The target was a UspA domain-containing protein from an unclassified Escherichia, a member of the universal stress protein family. The sequence used may represent just one domain of it.

Target sequence: MYRNIVIPVNVFSRDDREQAFLHAQFFANVSSGHVHLLGFIPEYLRVLERGYISDMHRFKEGLRGQAVCRLAHIAEQLVLPEGFIHTYVHFGTLPEGIKELAEQQLADVIVLGATQELGFIDMLRQFSVPLLVI

The binder was a minibinder of 74 residues, and it began as: NNPLISREQAREFLKALRLVRRQFGKNASPSQRRKMKRIYEEFRRLVENGEPITPGIIRAFLDRVLKVVSEPPD

Computed backbone of the complex, before any changes:
């Protein structure tokens, strides 16, 4: 059963997440399960953190704040009972973030959008948690 | 008393701005694309003209990038 579902979300993407969200909320509803949205910042924005000046912390925290705001707005698109939708922002590499969250929340499945850039999928094959690409 | 950013660091920052322009632009509004293009082209001119680049200049460009990416999604 799908008691804990992890969905990675590129918070700066305009990708249509409708099908992934519809399937995830269906699985969660039939299982009384939780959806865990993992917001991540795409690599091309993270390269700007390469220590060009001594105080990059302000830039990183600015991106994090935007990721938090954007993820909260995206989470409103899910239709689940109060307390069953959770959001997390990850600033490191995406496979590391997925693995950590899946372990912390005892994830049953990781749901990826079919239109997402999937260059990291080979790294995810090492996970014991099932992947569902919709 | 700010030491200048090296030519090599400045070129690397320019490459990063070019990557952001291309990749962010795939998901950006037309206004955001124009703003990001302007940011890239202004920094490119500084580098090409050999103008001195300070940490303050880098900070200003980072703030501009952050402002563009912070605009509300459609």
């Amino acid at each position: 059963m799908y008691r804990n579902i992890v969905i990675p979300v590129n918070v700066f993407s305009r990708d249509d997440r409708e099908q992934a969200f519809l399937h995830a909320q269906f699985f969660a509803n039939v299982s009384s399960g939780h959806v865990h949205l993992l917001g991540f910042i795409p690599e091309y924005l993270r390269v700007l953190e390469r220590g060009y000046i001594s105080d990059m912390h302000r830039f990183k925290e600015g991106l994090r704040g935007q990721a938090v705001c954007r993820l909260a707005h995206i989470a409103e698109q899910l239709v689940l009972p109060e307390g069953f939708i959770h959001t997390y922002v990850h600033f490191g590499t995406l496979p590391e973030g997925i693995k950590e969250l899946a372990e912390q929340q005892l994830a049953d499945v990781i749901v990826l959008g079919a239109t997402q850039e999937l260059g990291f999928i080979d790294m995810l094959r090492q996970f014991s948690v099932p992947l569902l690409v919709i | 008393n700010n030491p200048l950013i090296s030519r090599e660091q400045a070129r690397e920052f320019l490459k990063a701005l070019r990557l952001v322009r291309r990749q962010f632009g795939k998901n950006a509004s037309p206004s955001q694309r124009r703003k990001m293009k302007r940011i890239y082209e202004e920094f490119r001119r500084l580098v090409e003209n050999g103008e001195p680049i300070t940490p303050g200049i880098i900070r200003a460009f980072l703030d501009r990038v952050l402002k563009v990416v912070s605009e509300p999604p459609d």

The site on the target combined hydrophobic helical residues, including Tyr44, Leu45, Leu48 and Phe59, with a loop running from Arg50 to Asp55. Another loop, from Phe12 to Asp15, and the helical Arg70 also contributed. The binder faced this surface mainly with its first and third helices. All structures and outcomes here were computed from models of the interface, not measured. Each trial altered the best design so far, called the parent.

The first trial put valine in place of the binder's Phe13, and was computed to be unfavorable. From the first helix, phenylalanine had rested against the target's Leu48 and Tyr52, whereas valine reached only Tyr52. The shorter side chain probably covered too little of this hydrophobic patch.

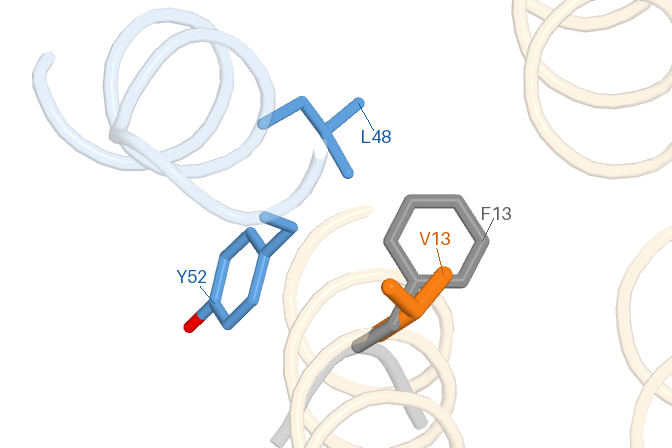
Valine in place of binder Phe13 near target Leu48 and Tyr52, with the old side chain gray, the new one orange and target residues blue. Dashes in these pictures mark polar contacts in a single prediction; the text follows the consensus of the predictions, so the two can differ.

Leucine in place of Phe24, together with threonine in place of Ile58, was computed to be strongly unfavorable. Phe24 in the first helix had lain against the target's Tyr44, and Ile58 in the third against its Ile53. Both mutations reduced hydrophobic bulk, but the mutant could not be placed reliably on the target, and their effects could not be separated.

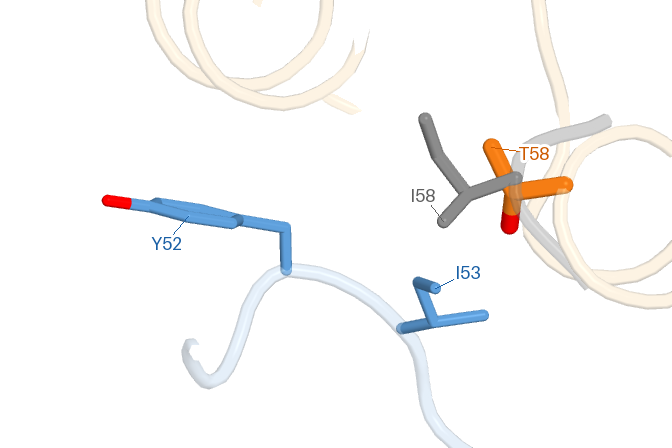
Threonine in place of binder Ile58, with target Tyr52 and Ile53.

Isoleucine in place of Val20 and threonine in place of Asp74 made another strongly unfavorable pair in the calculation. The binder shifted, and its residue 20 traded the target's Leu45 for Val47 while staying on Tyr44 and Leu48. At the binder's tail, uncharged threonine gave up the salt bridge to the target's Arg14. Either change could have been responsible.

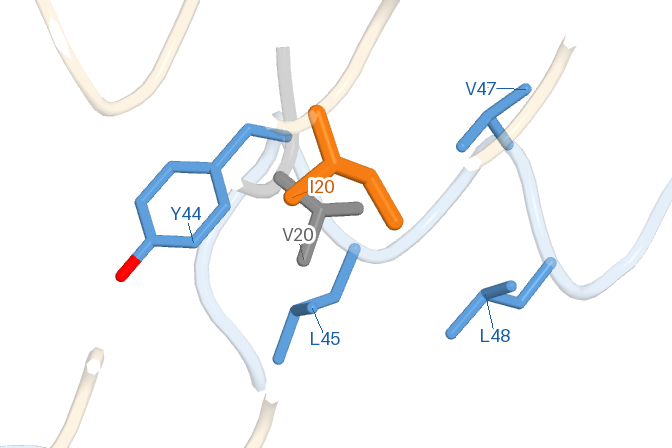
Isoleucine in place of binder Val20, with target Tyr44, Leu45, Val47 and Leu48.

Lysine in place of Gln9, with leucine in place of Pro73, was computed to be favorable. Both original residues had only grazed the target. Lys9, in the first helix, now made a hydrogen bond to the backbone of the target's Gly51, and Leu73, in the tail, settled against its Ser13 and Arg14. The longer side chains seemed to extend the interface, though neither could be credited alone. This design became the parent.

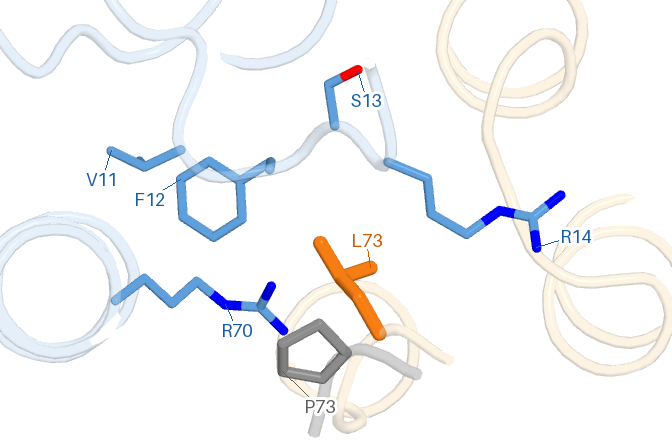
Leucine in place of binder Pro73, with target Phe12, Ser13, Arg14 and Arg70.

Glutamine in place of Asp63 made little computed difference and was not kept. This third-helix position lost its salt bridge to the target's Arg58, while the binder's Arg59 formed one with the target's Asp55. One charge pair may have made up for the other.

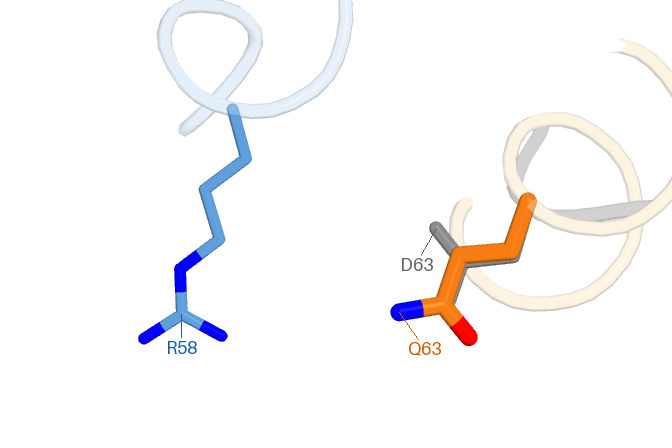
Glutamine in place of binder Asp63, with target Arg58.

Next came asparagine in place of Glu12 and lysine in place of Leu73, computed to be highly unfavorable. In the parent, Glu12 had only brushed the target's Tyr52, and Leu73 had lain along its Ser13 and Arg14. A positive lysine could have been unwelcome beside that arginine, but with two mutations and no dependable model of the complex, this remained a guess.

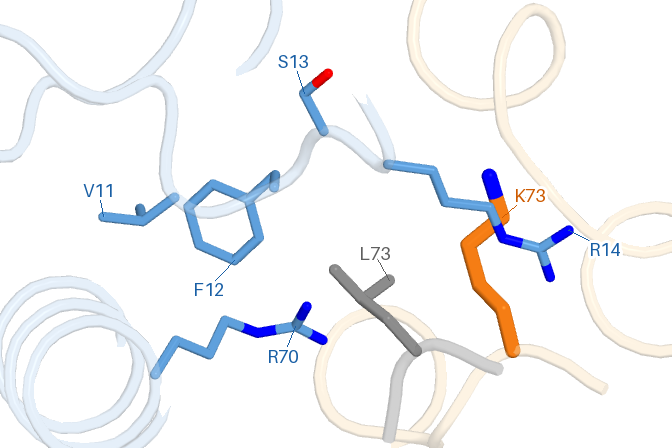
Lysine in place of binder Leu73, with target Phe12, Ser13, Arg14 and Arg70.

With glutamate in place of Gln23, the computed outcome was essentially unchanged, and the parent stayed. Both side chains leaned on the target's Tyr44 from the first helix. They are nearly the same shape, which apparently mattered more here than charge.

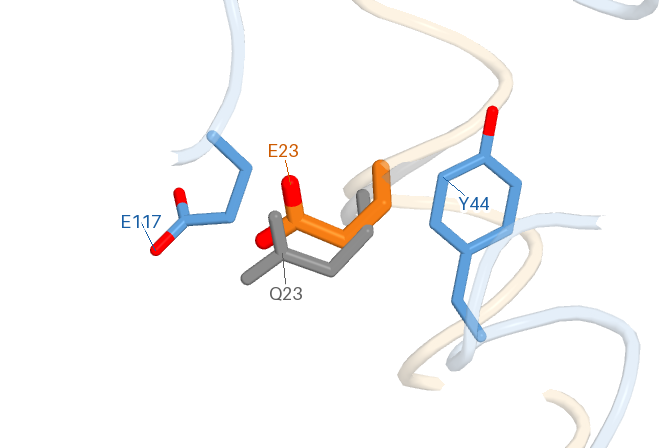
Glutamate in place of binder Gln23, with target Tyr44 and Glu117.

Aspartate in place of Asn27, combined with tryptophan in place of Ile58, was computed to be very unfavorable. In the loop after the first helix, Asn27 had hydrogen-bonded to the target's Asp15. Aspartate, which shares that residue's charge, engaged the target's Ser13 and Arg14 instead. The bulky tryptophan met the target's Leu48 in place of Ile53, and the binder's Pro55 lost Ile53 too. Either disturbance might have caused the decline.

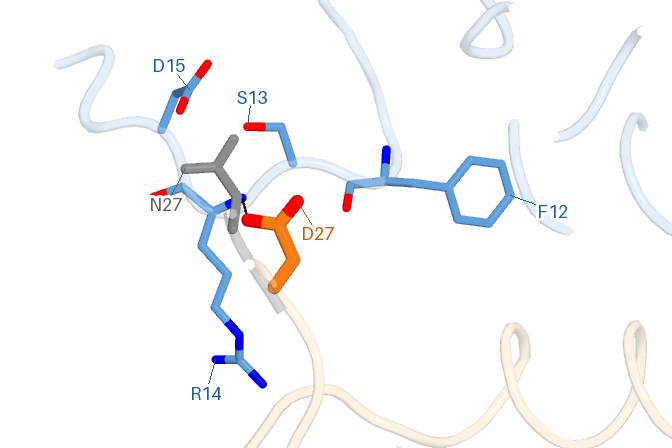
Aspartate in place of binder Asn27, with target Ser13, Arg14 and Asp15.

Histidine in place of Leu17 was, by itself, computed to be strongly unfavorable. Leu17 had made only glancing contact with the target's Leu48, and the mutant had no trustworthy placement. So slight a contact did not explain the result. The leucine may have helped hold the binder's first helix in position.

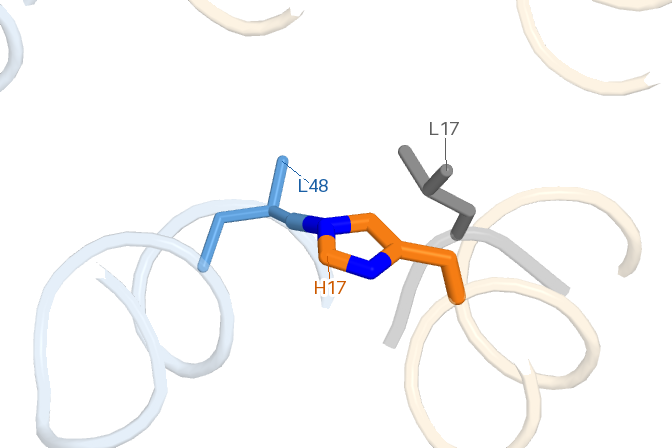
Histidine in place of binder Leu17, with target Leu48.

Tried alone, isoleucine in place of Val20 was computed to be highly unfavorable. It kept valine's contacts with the target's Leu45 and Leu48 and added Tyr44, but the binder's Leu19 came off the target's Val47, and its Val65 came off Leu48. A single extra carbon may have wedged the surfaces apart, which would also fit the earlier pair containing this mutation.

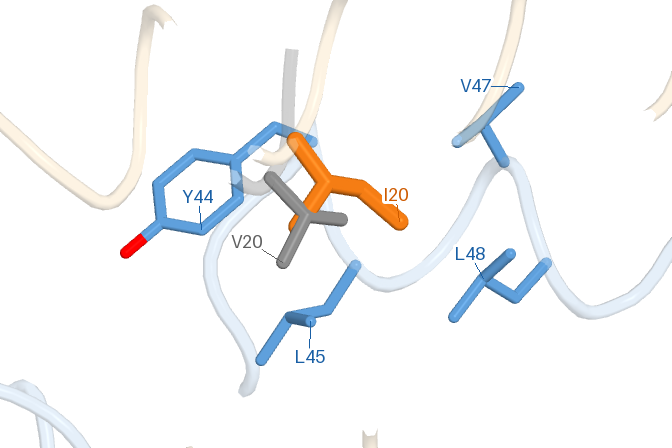
Isoleucine in place of binder Val20, with target Tyr44, Leu45, Val47 and Leu48.

Valine in place of Ile5 was computed to be neutral and was set aside. From the binder's opening loop, both residues just skimmed the target's Tyr52 and Ile53, so there was presumably little to gain or lose.

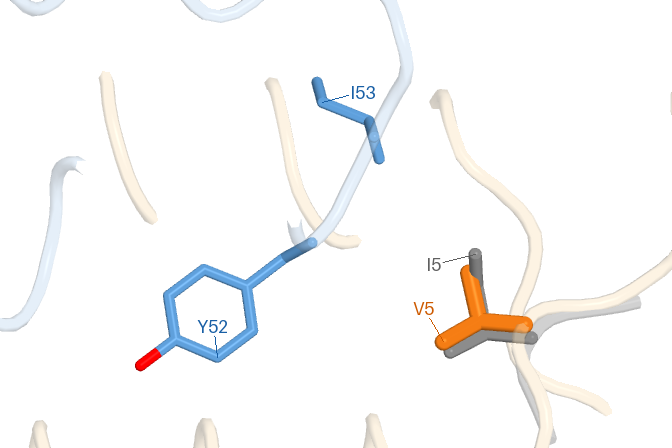
Valine in place of binder Ile5, with target Tyr52 and Ile53.

Aspartate in place of Ala16, along with glutamate in place of Gln23, was computed to be favorable. Alanine had hardly reached the target from the first helix. Aspartate lay against the target's Val47, formed a salt bridge with Arg50 and hydrogen-bonded to Tyr52. Glu23 stayed on the target's Tyr44, though near the like-charged Glu117. Since Glu23 alone had been neutral in the same parent, the gain probably came from Asp16 and its polar partners. Both mutations were carried forward.

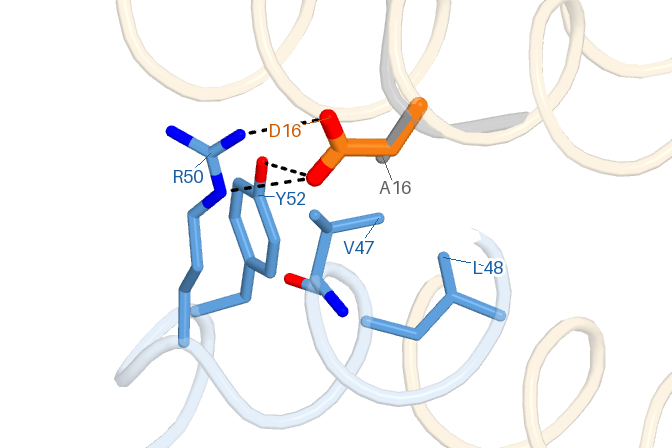
Aspartate in place of binder Ala16, with target Val47, Leu48, Arg50 and Tyr52.

The calculation found asparagine in place of Val69 unfavorable. Near the end of the third helix, valine had nestled against the target's Phe12 and Leu45. Asparagine kept Phe12 and a backbone hydrogen bond to the target's Arg70, and added a hydrogen bond to its Gln66, but lost Leu45. The new bond apparently did not repay putting a polar amide in a hydrophobic spot.

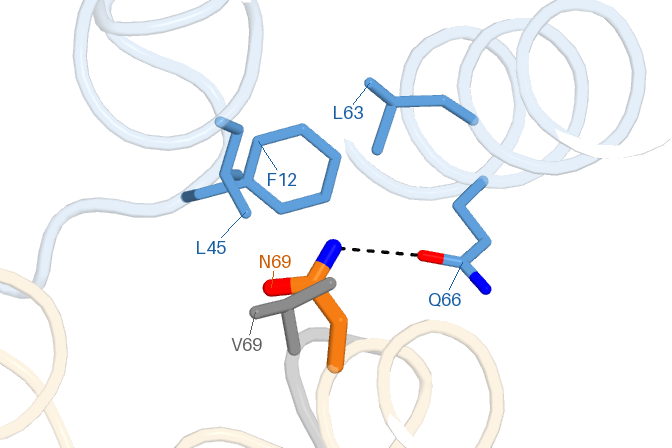
Asparagine in place of binder Val69, with target Phe12, Leu45, Leu63 and Gln66.

Glutamate in place of Ala28 and methionine in place of Val65 were together computed to be very unfavorable. In the third helix, methionine pressed on the target's Leu48, which valine had only brushed. Glu28 found no lasting partner, where alanine had grazed the target's Arg14, and the neighboring Asn27 lost its hydrogen bonds to the target's Arg14 and Asp15. Crowding by methionine and disruption of the loop were both plausible causes.

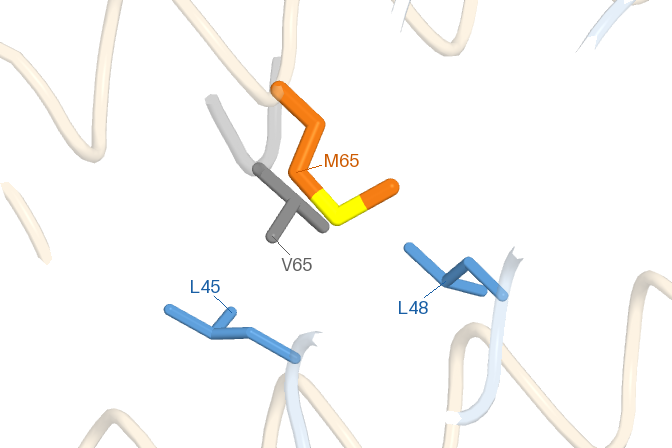
Methionine in place of binder Val65, with target Leu45 and Leu48.

Tyrosine in place of Arg59, with glutamine in place of Asp63, left the computed result about level, so neither was adopted. Like the arginine, tyrosine lay against the target's Ile53 and Arg58, but it replaced a close approach of like charges with a hydrogen bond to Arg58. Gln63 again gave up the salt bridge to that residue. This stretch of the third helix appeared tolerant of different polar arrangements.

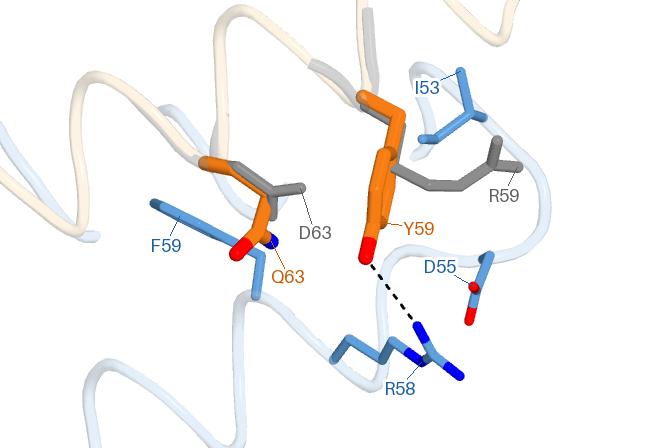
Tyrosine in place of binder Arg59 and glutamine in place of Asp63, with target Ile53, Asp55, Arg58 and Phe59.

Phenylalanine in place of Asp16, paired with leucine in place of Phe24, was computed to be strongly unfavorable. The binder shifted, and Phe16 lay among the target's Leu48, Met56 and Phe59, without aspartate's bonds to Arg50 and Tyr52. Leu24 no longer held the target's Tyr44. The new hydrophobic contacts evidently did not offset these losses, though the blame could not be divided.

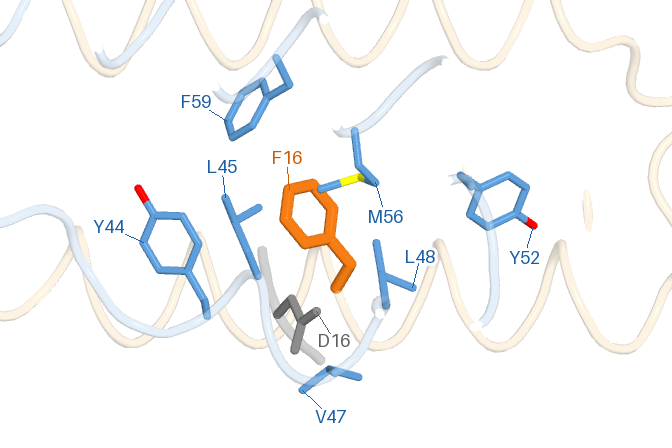
Phenylalanine in place of binder Asp16, with target Leu48, Tyr52, Met56 and Phe59.

For leucine in place of Phe13 and tyrosine in place of Phe24, the computed outcome was unfavorable. Tyr24 preserved the contact with the target's Tyr44. Leu13, like valine before it, touched the target's Tyr52 but missed Leu48, and it also lost a backbone hydrogen bond to Tyr52. The repeated pattern suggested that position 13 needed phenylalanine's reach, although tyrosine may have contributed.

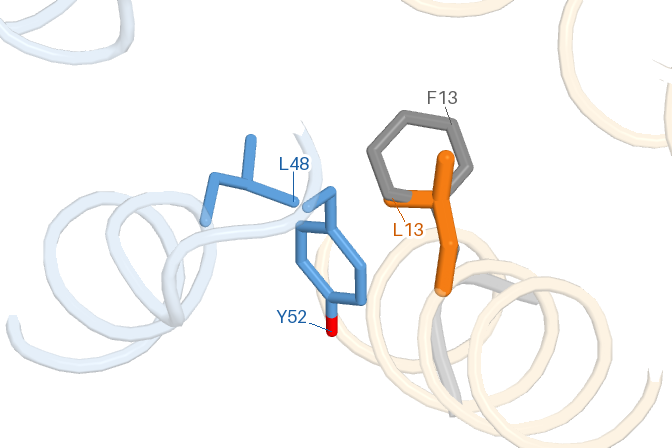
Leucine in place of binder Phe13, with target Leu48 and Tyr52.

Glycine in place of Leu17, together with asparagine in place of Val69, was computed to be highly unfavorable. Gly17 lost leucine's faint contact with the target's Leu48, and Asn69 left the target's Phe12 and Leu45, keeping only its backbone bond to Arg70. The binder's Phe13, Leu19 and Val20 also lost hydrophobic contacts. Asn69 alone had cost less, so glycine probably added to the damage, consistent with Leu17 supporting the first helix.

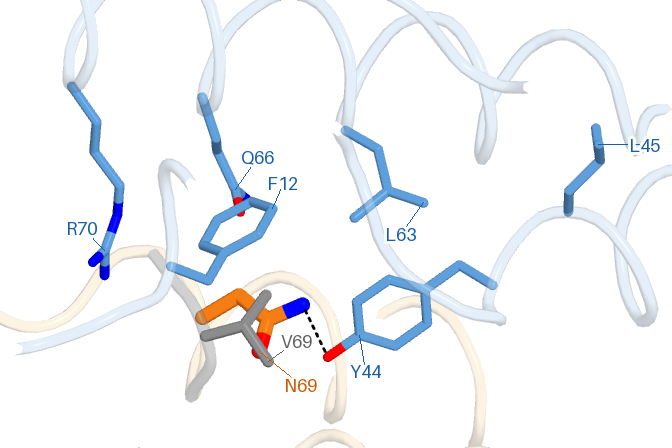
Asparagine in place of binder Val69, with target Phe12, Leu45, Gln66 and Arg70.

Glutamate in place of Pro55 was computed to be favorable and was kept. Early in the third helix, proline had simply rested on the target's Ile53. Glutamate retained that contact and hydrogen-bonded to both the side chain and the backbone of the target's Ser54. It sat near the target's negative Asp55, but the binder's Arg59 formed a salt bridge with that residue, perhaps easing the repulsion.

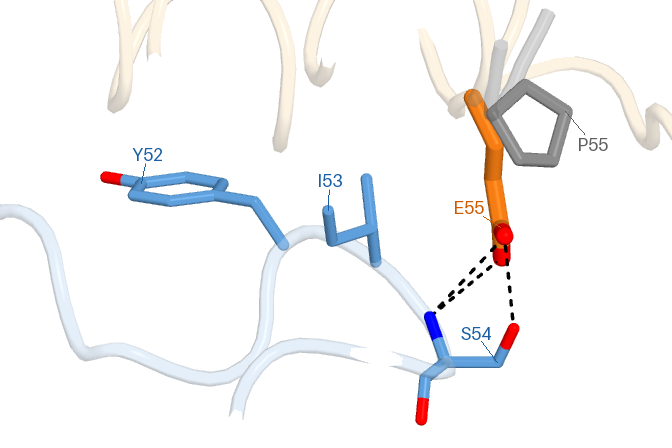
Glutamate in place of binder Pro55, with target Tyr52, Ile53 and Ser54.

That design was the best overall. It carried Lys9, Asp16, Glu23, Glu55 and Leu73, had a confidently modelled interface, and was computed to be far more favorable than the starting binder.

Final sequence: NNPLISREKAREFLKDLRLVRREFGKNASPSQRRKMKRIYEEFRRLVENGEPITEGIIRAFLDRVLKVVSEPLD

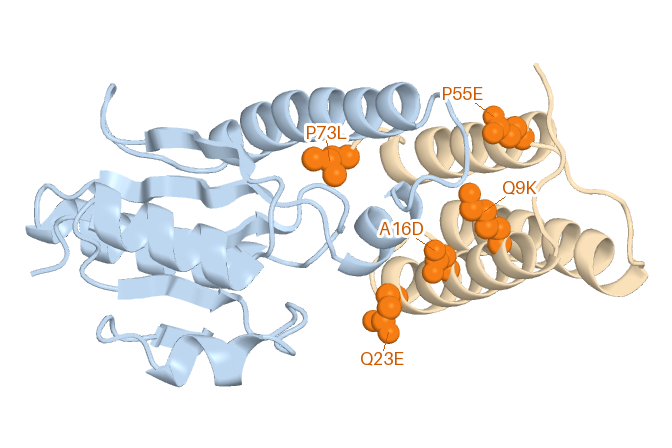
The final complex, with the target pale blue, the binder pale orange and side chains that differ from the start shown as orange spheres.

For this target, the predictions favored a closely fitted hydrophobic center. On the binder, that meant phenylalanine at 13 to span the target's Leu48 and Tyr52, valine at 20 against its Leu45 and Leu48, and valine at 69 against its Phe12 and Leu45. Leucine at 17 seemed important despite its slight contact. The binder's Phe24 on the target's Tyr44, and its Ile58 on Ile53, looked worth keeping, though neither was changed alone. Binder Leu19, Leu62 and Leu66 completed this surface but were never varied.

Around that center, the predictions favored polar side chains with specific partners: aspartate at 16 for the target's Arg50 and Tyr52, and glutamate at 55 for its Ser54. Lysine at 9 and leucine at 73 helped as a pair, while binder positions 5, 23, 59 and 63 tolerated the replacements tried. The models argued against shrinking Phe13, enlarging Val20, replacing Leu17 with histidine or glycine, and making position 69 polar, even where such a change brought a new contact.